# Side-chain replacements in a nanobody against a RelE/ParE family toxin

A tyrosine, set among aliphatic and acidic side chains on a surface formed largely of strands, marked the site examined here. The target was a type II toxin-antitoxin system RelE/ParE family toxin from a Candidatus Woesearchaeota archaeon. All structures and binding outcomes were computed, and none was measured.

Target sequence: MFSLELSSHAIRFLNKADKALAKRIMERIKRLTENPYPSEMVRIENRKEKVYRIRVGDYRVLYTVDLPIIYILDIDKRESIYHK

Starting nanobody: QVQLVESGGGLVRPGGSLRLSCAASGSTSGILRMGWYRQAPGKQRELVARISRGGITKYADSVKGRFTISRDNAKNAVYLQMNSLKPEDTAVYYCNAKSYDGPFYNYWGQGTQVTVSS

Residues were numbered sequentially along each chain. Every candidate carried replacements in the binder and was compared with the reference, the best design so far, from which it was made.

## Phe104His

Our calculations indicated that Phe104His strongly disfavored complex formation. In CDR3, Phe104 had rested against target Glu49, Val51, Thr64 and Leu73, whereas the candidate could not be placed reliably. Histidine was probably too small and polar for this partly hydrophobic patch.

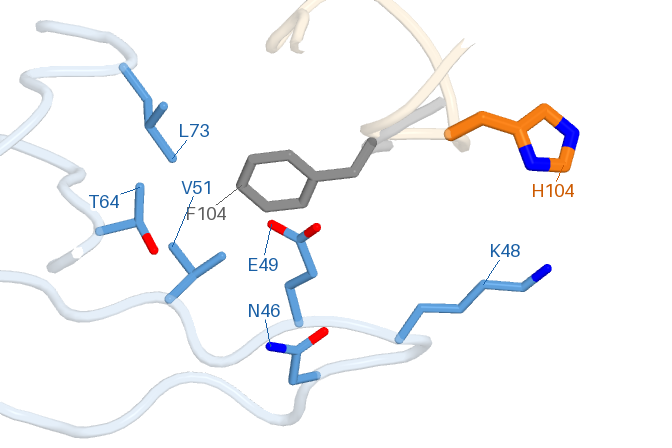
Phe104His near target Glu49, Val51, Thr64 and Leu73, with the old side chain gray, the new one orange and target residues blue. In every panel, a dashed line is a polar contact in that particular model; the text follows the consensus of the predictions, so the two can differ.

## Pro103Tyr

Predicted affinity improved with Pro103Tyr, and this candidate became the reference. Neither residue at this CDR3 position touched the target consistently, although binder Ile56 gained packing against target Pro68. Releasing proline's backbone constraint may have helped indirectly.

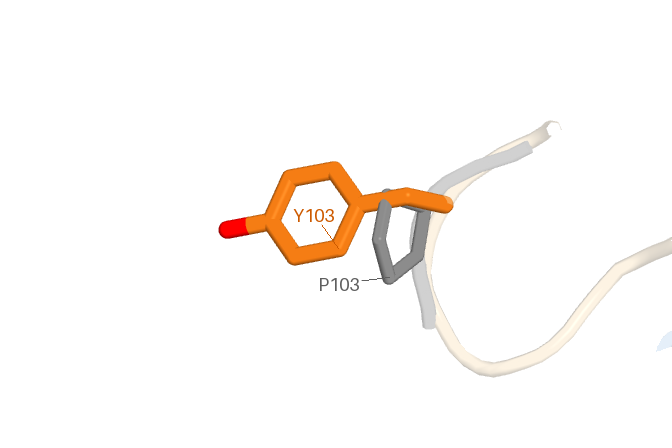
Pro103Tyr, with no target residue near enough to draw.

## Ile56Trp

With Ile56Trp, the binder was predicted to bind less tightly. Both side chains at this CDR2 position lay against target Pro68 and Ile69. The bulkier indole found no new partner, but the contacts did not explain the loss.

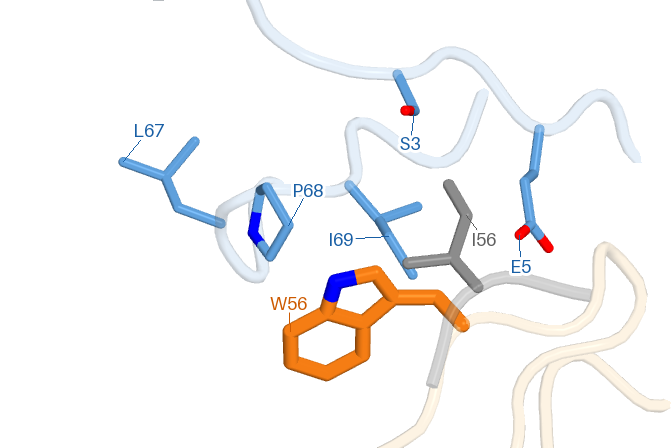
Ile56Trp beside target Pro68 and Ile69.

## Leu32Met, Arg33His and Gly102Glu

Following Leu32Met, Arg33His and Gly102Glu, modelled binding was much weaker. In CDR1, Met32 kept target Tyr71 but exchanged Leu73 for Glu5, and His33 made a hydrogen bond to target Asp66 in place of a salt bridge. Glu102 in CDR3 had no stable partner, and binder Ile56 left target Pro68. No single cause was isolated.

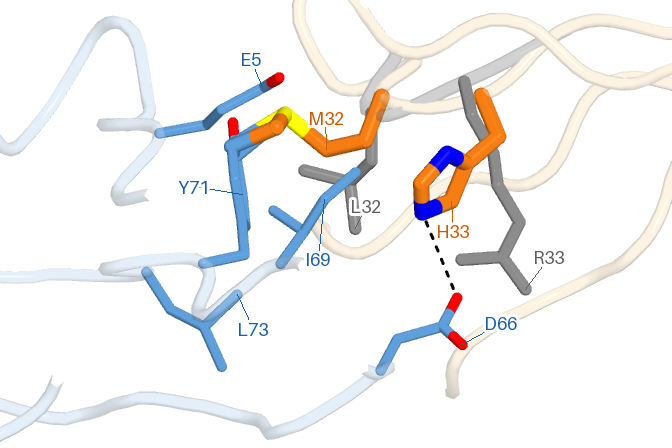
Leu32Met and Arg33His near target Glu5, Asp66, Tyr71 and Leu73.

## Arg33Ser and Lys58Val

Our calculations indicated that Arg33Ser with Lys58Val favored complex formation, and both were carried forward. Position 33 traded its salt bridge with target Asp66 for a hydrogen bond and packing with Tyr71. In CDR2, Val58 met target Pro68 and Ile69, nonpolar residues that plausibly suited it better than the unengaged lysine.

The binder also shifted. Its Arg53 gained a hydrogen bond to the backbone of target Leu6, its Leu32 moved from target Leu73 to Ser7, and its Lys98 lost a salt bridge with target Glu49.

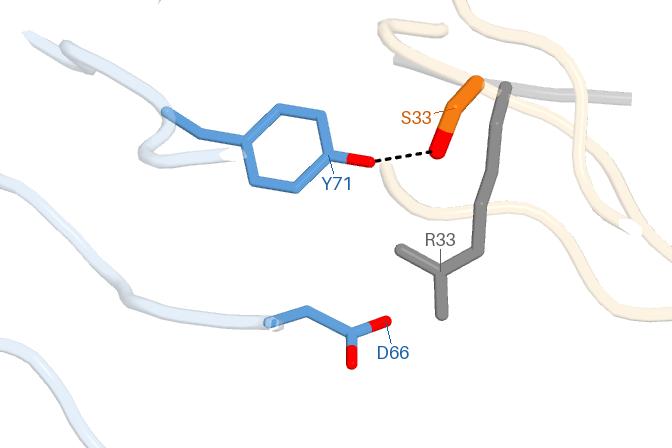
Arg33Ser beside target Asp66 and Tyr71.

## Leu32Ile

Predicted affinity diminished with Leu32Ile. Packing against target Ser7 and Tyr71 persisted, but binder Arg53 lost its hydrogen bond to target Leu6. Branching nearer the backbone may have disturbed the neighboring loop in this setting.

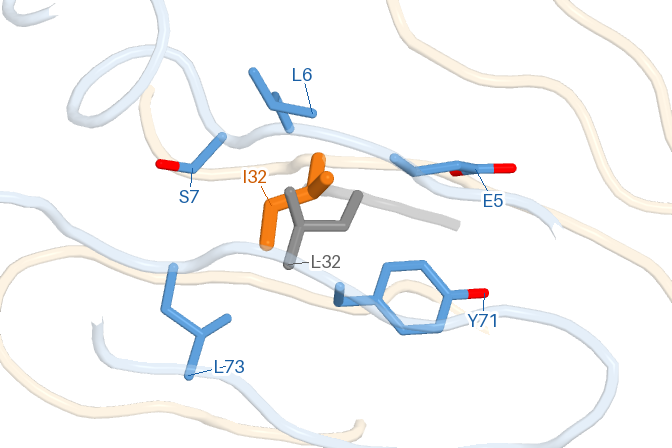
Leu32Ile near target Leu6, Ser7 and Tyr71.

## Leu32His, Arg53His and Lys98Leu

With Leu32His, Arg53His and Lys98Leu, the binder was expected to bind far less tightly, and no dependable arrangement emerged. In the reference, Leu32 had covered target Ser7 and Tyr71, Arg53 had bonded to the target backbone, and Lys98 in CDR3 had formed a salt bridge with target Asp66. Any of these losses could have mattered.

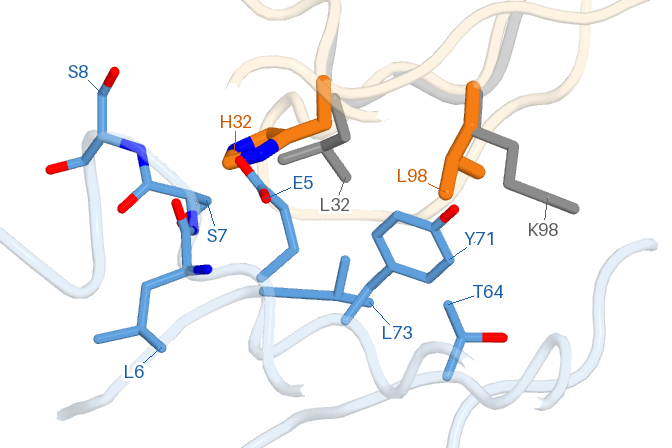
Lys98Leu and Leu32His, overlaid on the reference pose, near target Ser7, Tyr71 and Leu73.

## Arg53Lys, Phe104Tyr and Asn106Ser

Following Arg53Lys, Phe104Tyr and Asn106Ser, computed binding was weaker. Tyr104 preserved the ring's contacts, but Lys53 lost the bond to target Leu6, and the shorter Ser106 in CDR3 lost one to target Glu49. Binder Ser33 also released target Tyr71. These lost hydrogen bonds may have outweighed a restored salt bridge between binder Lys98 and target Glu49.

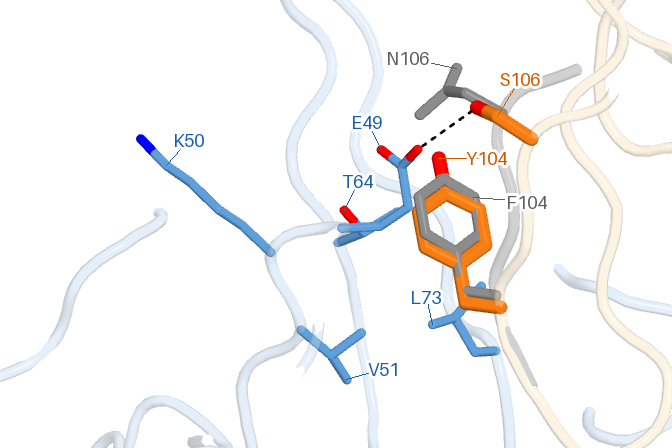
Phe104Tyr and Asn106Ser near target Glu49, Val51, Thr64 and Leu73.

## Thr28Ile, Leu32Ile and Ile56Arg

Our calculations indicated that Thr28Ile, Leu32Ile and Ile56Arg together favored complex formation, giving a new reference. Ile28 in CDR1 made no lasting contact, Ile32 added packing against target Glu5, and Arg56 exchanged packing on target Ser3 and Ile69 for a salt bridge with Glu5.

Binder Tyr37, in the framework, gained a hydrogen bond to target Asp66, while binder Arg50 left Asp66 for Ile69 and Tyr71. Since Leu32Ile alone had been unfavorable, the new charge pair was a plausible but unproven source of the gain.

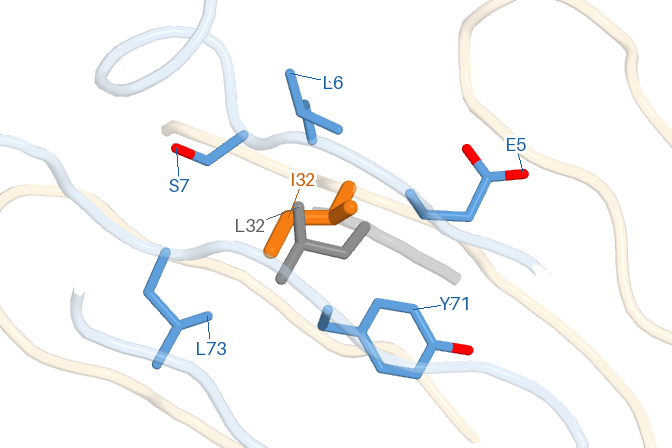
Leu32Ile near target Glu5, Ser7 and Tyr71.

## Lys98Arg and Tyr100Phe

Predicted affinity after Lys98Arg and Tyr100Phe fell far below that of the reference. Arg98 kept the salt bridge with target Asp66 and bonded to Tyr71, which lost its bond to binder Ser33. In CDR3, Phe100 retained its packing but lacked the hydroxyl that had bonded to target Asp74. Preserving charge and ring shape was apparently insufficient.

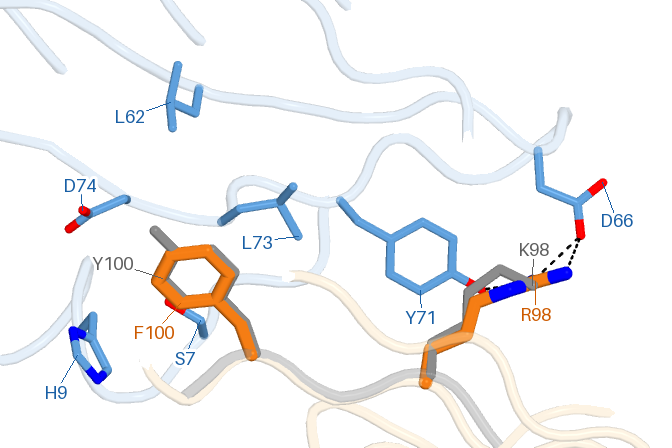
Tyr100Phe and Lys98Arg near target His9, Asp66, Tyr71 and Asp74.

## Ser33Leu, Arg56Tyr and Gly102Asn

With Ser33Leu, Arg56Tyr and Gly102Asn, the binder was predicted to bind much less tightly, and its placement became uncertain. Leucine could not reproduce serine's hydrogen bond to target Tyr71, nor tyrosine the salt bridge with target Glu5. Gly102 had only grazed target His9, although its flexibility might have mattered.

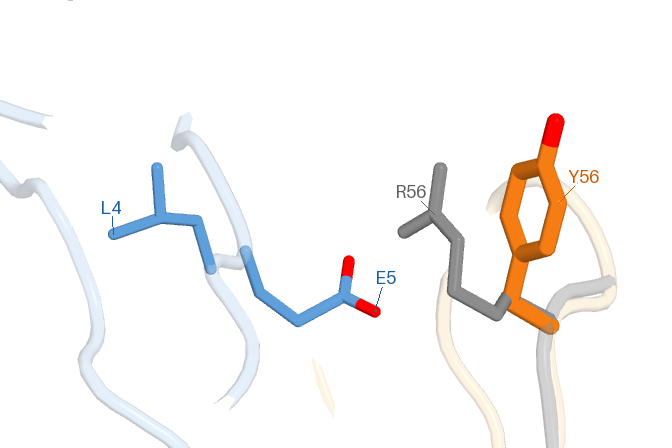
Arg56Tyr, overlaid on the reference pose, beside target Leu4 and Glu5.

## Tyr103Pro and Asn106Ser

Following Tyr103Pro and Asn106Ser, modelled binding weakened greatly. Tyr103 had by then settled against target Arg47, a contact that proline lost, and Ser106 scarcely reached target Glu49. Together they probably loosened the hold of CDR3 on this target loop.

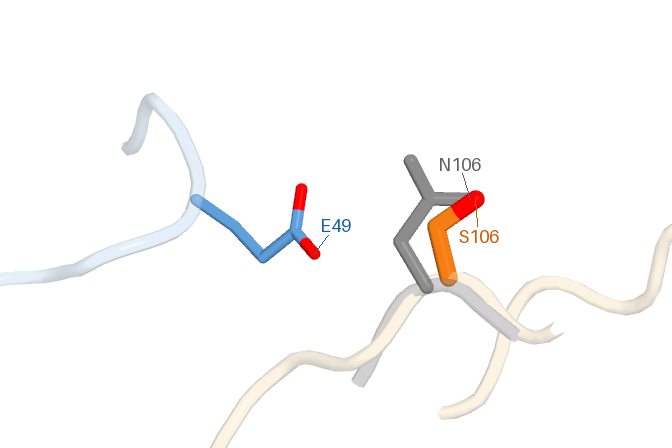
Asn106Ser beside target Glu49.

## Phe104Tyr

Our calculations indicated that Phe104Tyr was about neutral toward complex formation, and it was not adopted. Tyrosine covered the same target residues, Glu49, Val51, Thor64 and Leu73. In light of the histidine result, the patch seemed to prefer a six-membered aromatic ring while tolerating a hydroxyl.

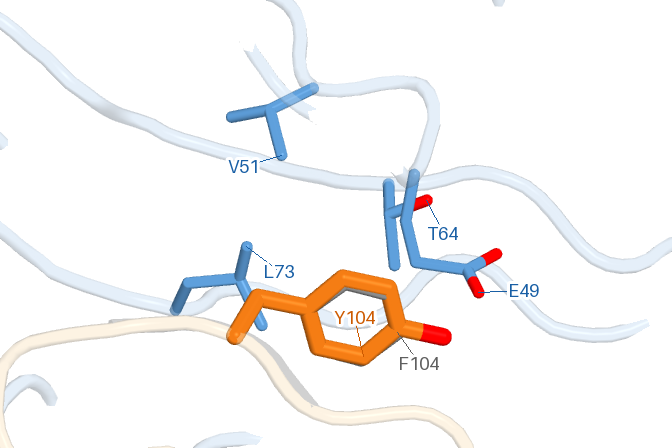
Phe104Tyr against target Glu49, Val51, Thr64 and Leu73.

## Ser52Asn

Predicted affinity was essentially retained with Ser52Asn, and the reference stood. Serine in CDR2 had only brushed target Glu5, whereas asparagine packed against it and formed a hydrogen bond. Binder Arg56 also bonded to the backbone of target Leu4. The cost of desolvating these polar groups may have cancelled the benefit.

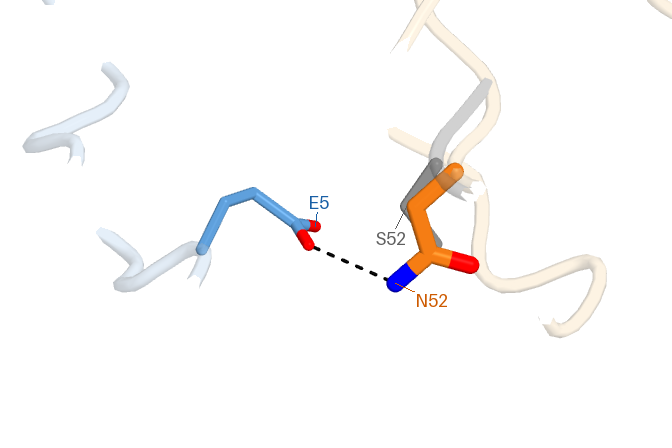
Ser52Asn beside target Glu5.

## Ser52Gly and Asn106Gly

With Ser52Gly and Asn106Gly, the binder was expected to bind less tightly. Position 52 remained marginal to target Glu5, while Gly106 gave up both packing and hydrogen bonding with target Glu49. That loss was the likelier cause, although both glycines could have added flexibility.

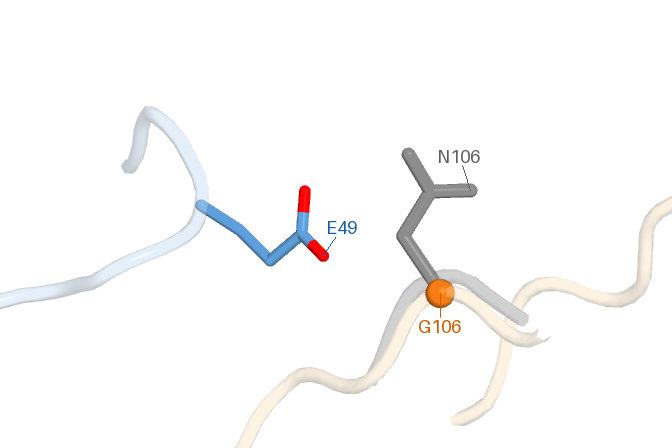
Asn106Gly beside target Glu49.

## Ser52His and Tyr100Phe

Following Ser52His and Tyr100Phe, computed binding was weaker. His52 lay against target Glu5 and bonded to the Leu6 backbone, and binder Asp101 bonded to target His9. These additions apparently failed to offset the hydrogen bonds lost from binder position 100 to target Asp74 and from binder Ser33 to target Tyr71.

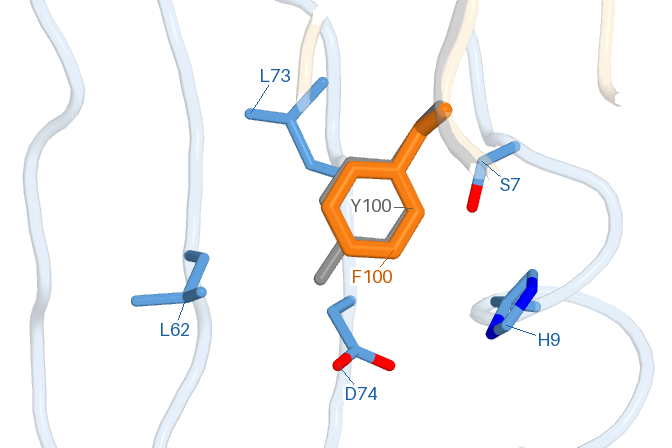
Tyr100Phe near target His9, Leu73 and Asp74.

## Ile32Thr and Tyr100Leu

Our calculations indicated that Ile32Thr with Tyr100Leu strongly disfavored complex formation. The smaller, polar Thr32 lost packing against target Glu5, Ser7 and Tyr71, and Leu100 moved onto those residues, abandoning target His9 and Asp74. Binder Ser33 and Phe104 lost target Tyr71 and Val51, respectively. New hydrogen bonds from binder Asp101 to target Ser8 did not appear to compensate.

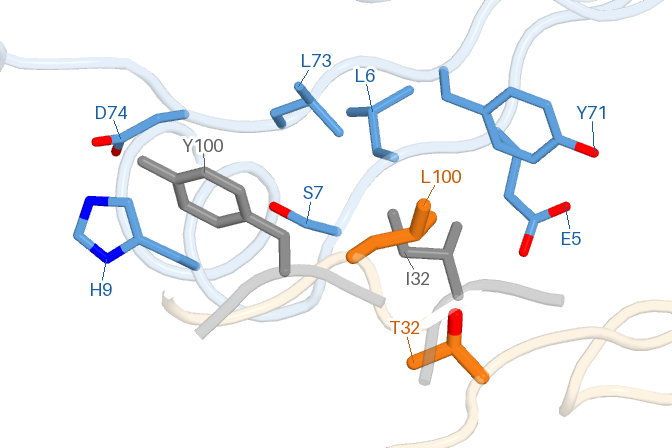
Tyr100Leu and Ile32Thr near target Glu5, Ser7, Tyr71 and Asp74.

## Arg56Tyr and Tyr100Ile

Predicted affinity after Arg56Tyr and Tyr100Ile diminished sharply, with no well-defined complex. The pair removed the groups that had engaged target Glu5 and Asp74, suggesting that one or both carboxylates served as anchors.

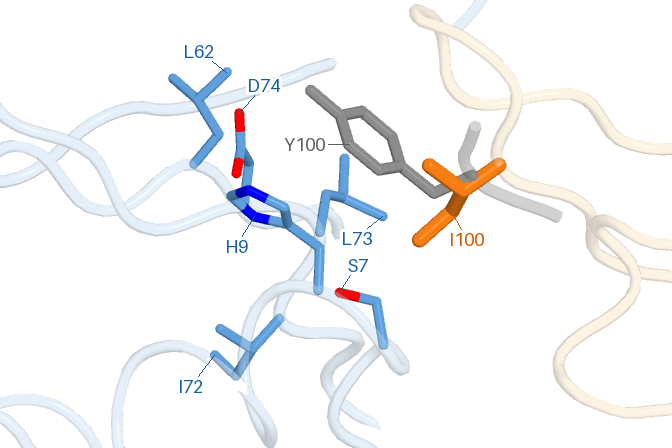
Tyr100Ile, overlaid on the reference pose, near target His9, Leu73 and Asp74.

## Lys98Leu

With Lys98Leu, the binder was predicted to bind far less tightly and could not be positioned with confidence. Lysine had lain along target Asp66 and Tyr71 and formed a salt bridge with the aspartate. Leucine offered hydrocarbon without the reach or charge, implying that this pairing was central.

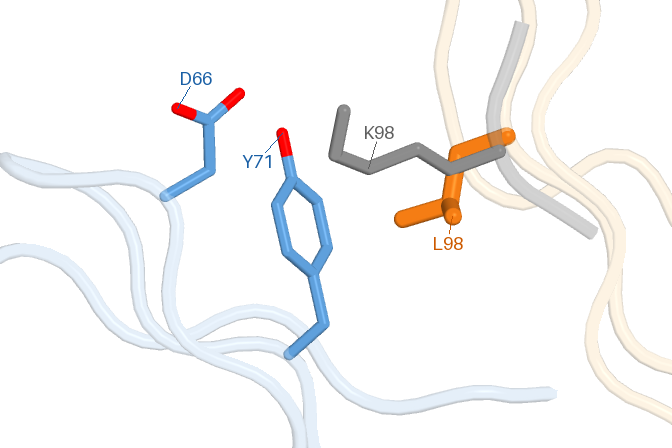
Lys98Leu, overlaid on the reference pose, beside target Asp66 and Tyr71.

## The final design

The best design combined Thr28Ile, Leu32Ile, Arg33Ser, Ile56Arg, Lys58Val and Pro103Tyr. Its predicted binding was far better than that of the starting nanobody, and its interface was modelled with confidence.

Final nanobody: QVQLVESGGGLVRPGGSLRLSCAASGSISGIISMGWYRQAPGKQRELVARISRGGRTVYADSVKGRFTISRDNAKNAVYLQMNSLKPEDTAVYYCNAKSYDGYFYNYWGQGTQVTVSS

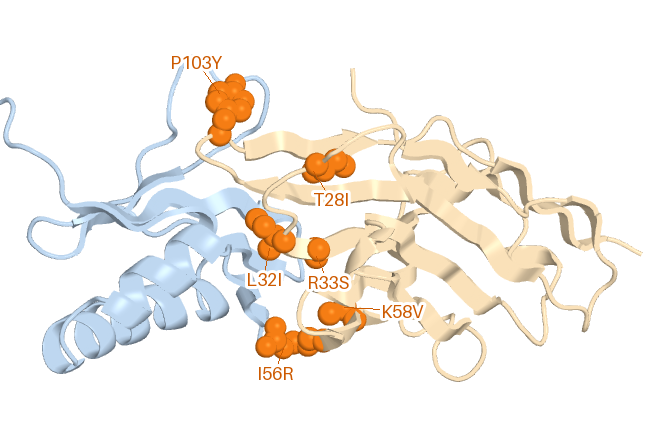
The final complex, with the target pale blue, the binder pale orange and side chains differing from the start as orange spheres.

## What the predictions favored

The predictions favored aromatic packing around target Leu73, combined with polar partners for the surrounding acids. In CDR3, this meant lysine at 98 for target Asp66 and phenylalanine or tyrosine at 104, both supported by single replacements. Tyrosine was also preferred to proline at 103.

Evidence from combined replacements pointed to binder Tyr100 for target Asp74, Asn106 for target Glu49 and Arg56 for target Glu5. It also supported an aliphatic residue at 32 and serine at 33 around target Tyr71, with valine at 58 against target Ile69.

The calculations argued against leucine at 98, histidine at 104 and tryptophan at 56, and against combinations that removed the hydroxyl at 100, the amide at 106 or the charge at 56. Extra hydrogen bonding at 52 brought no predicted advantage.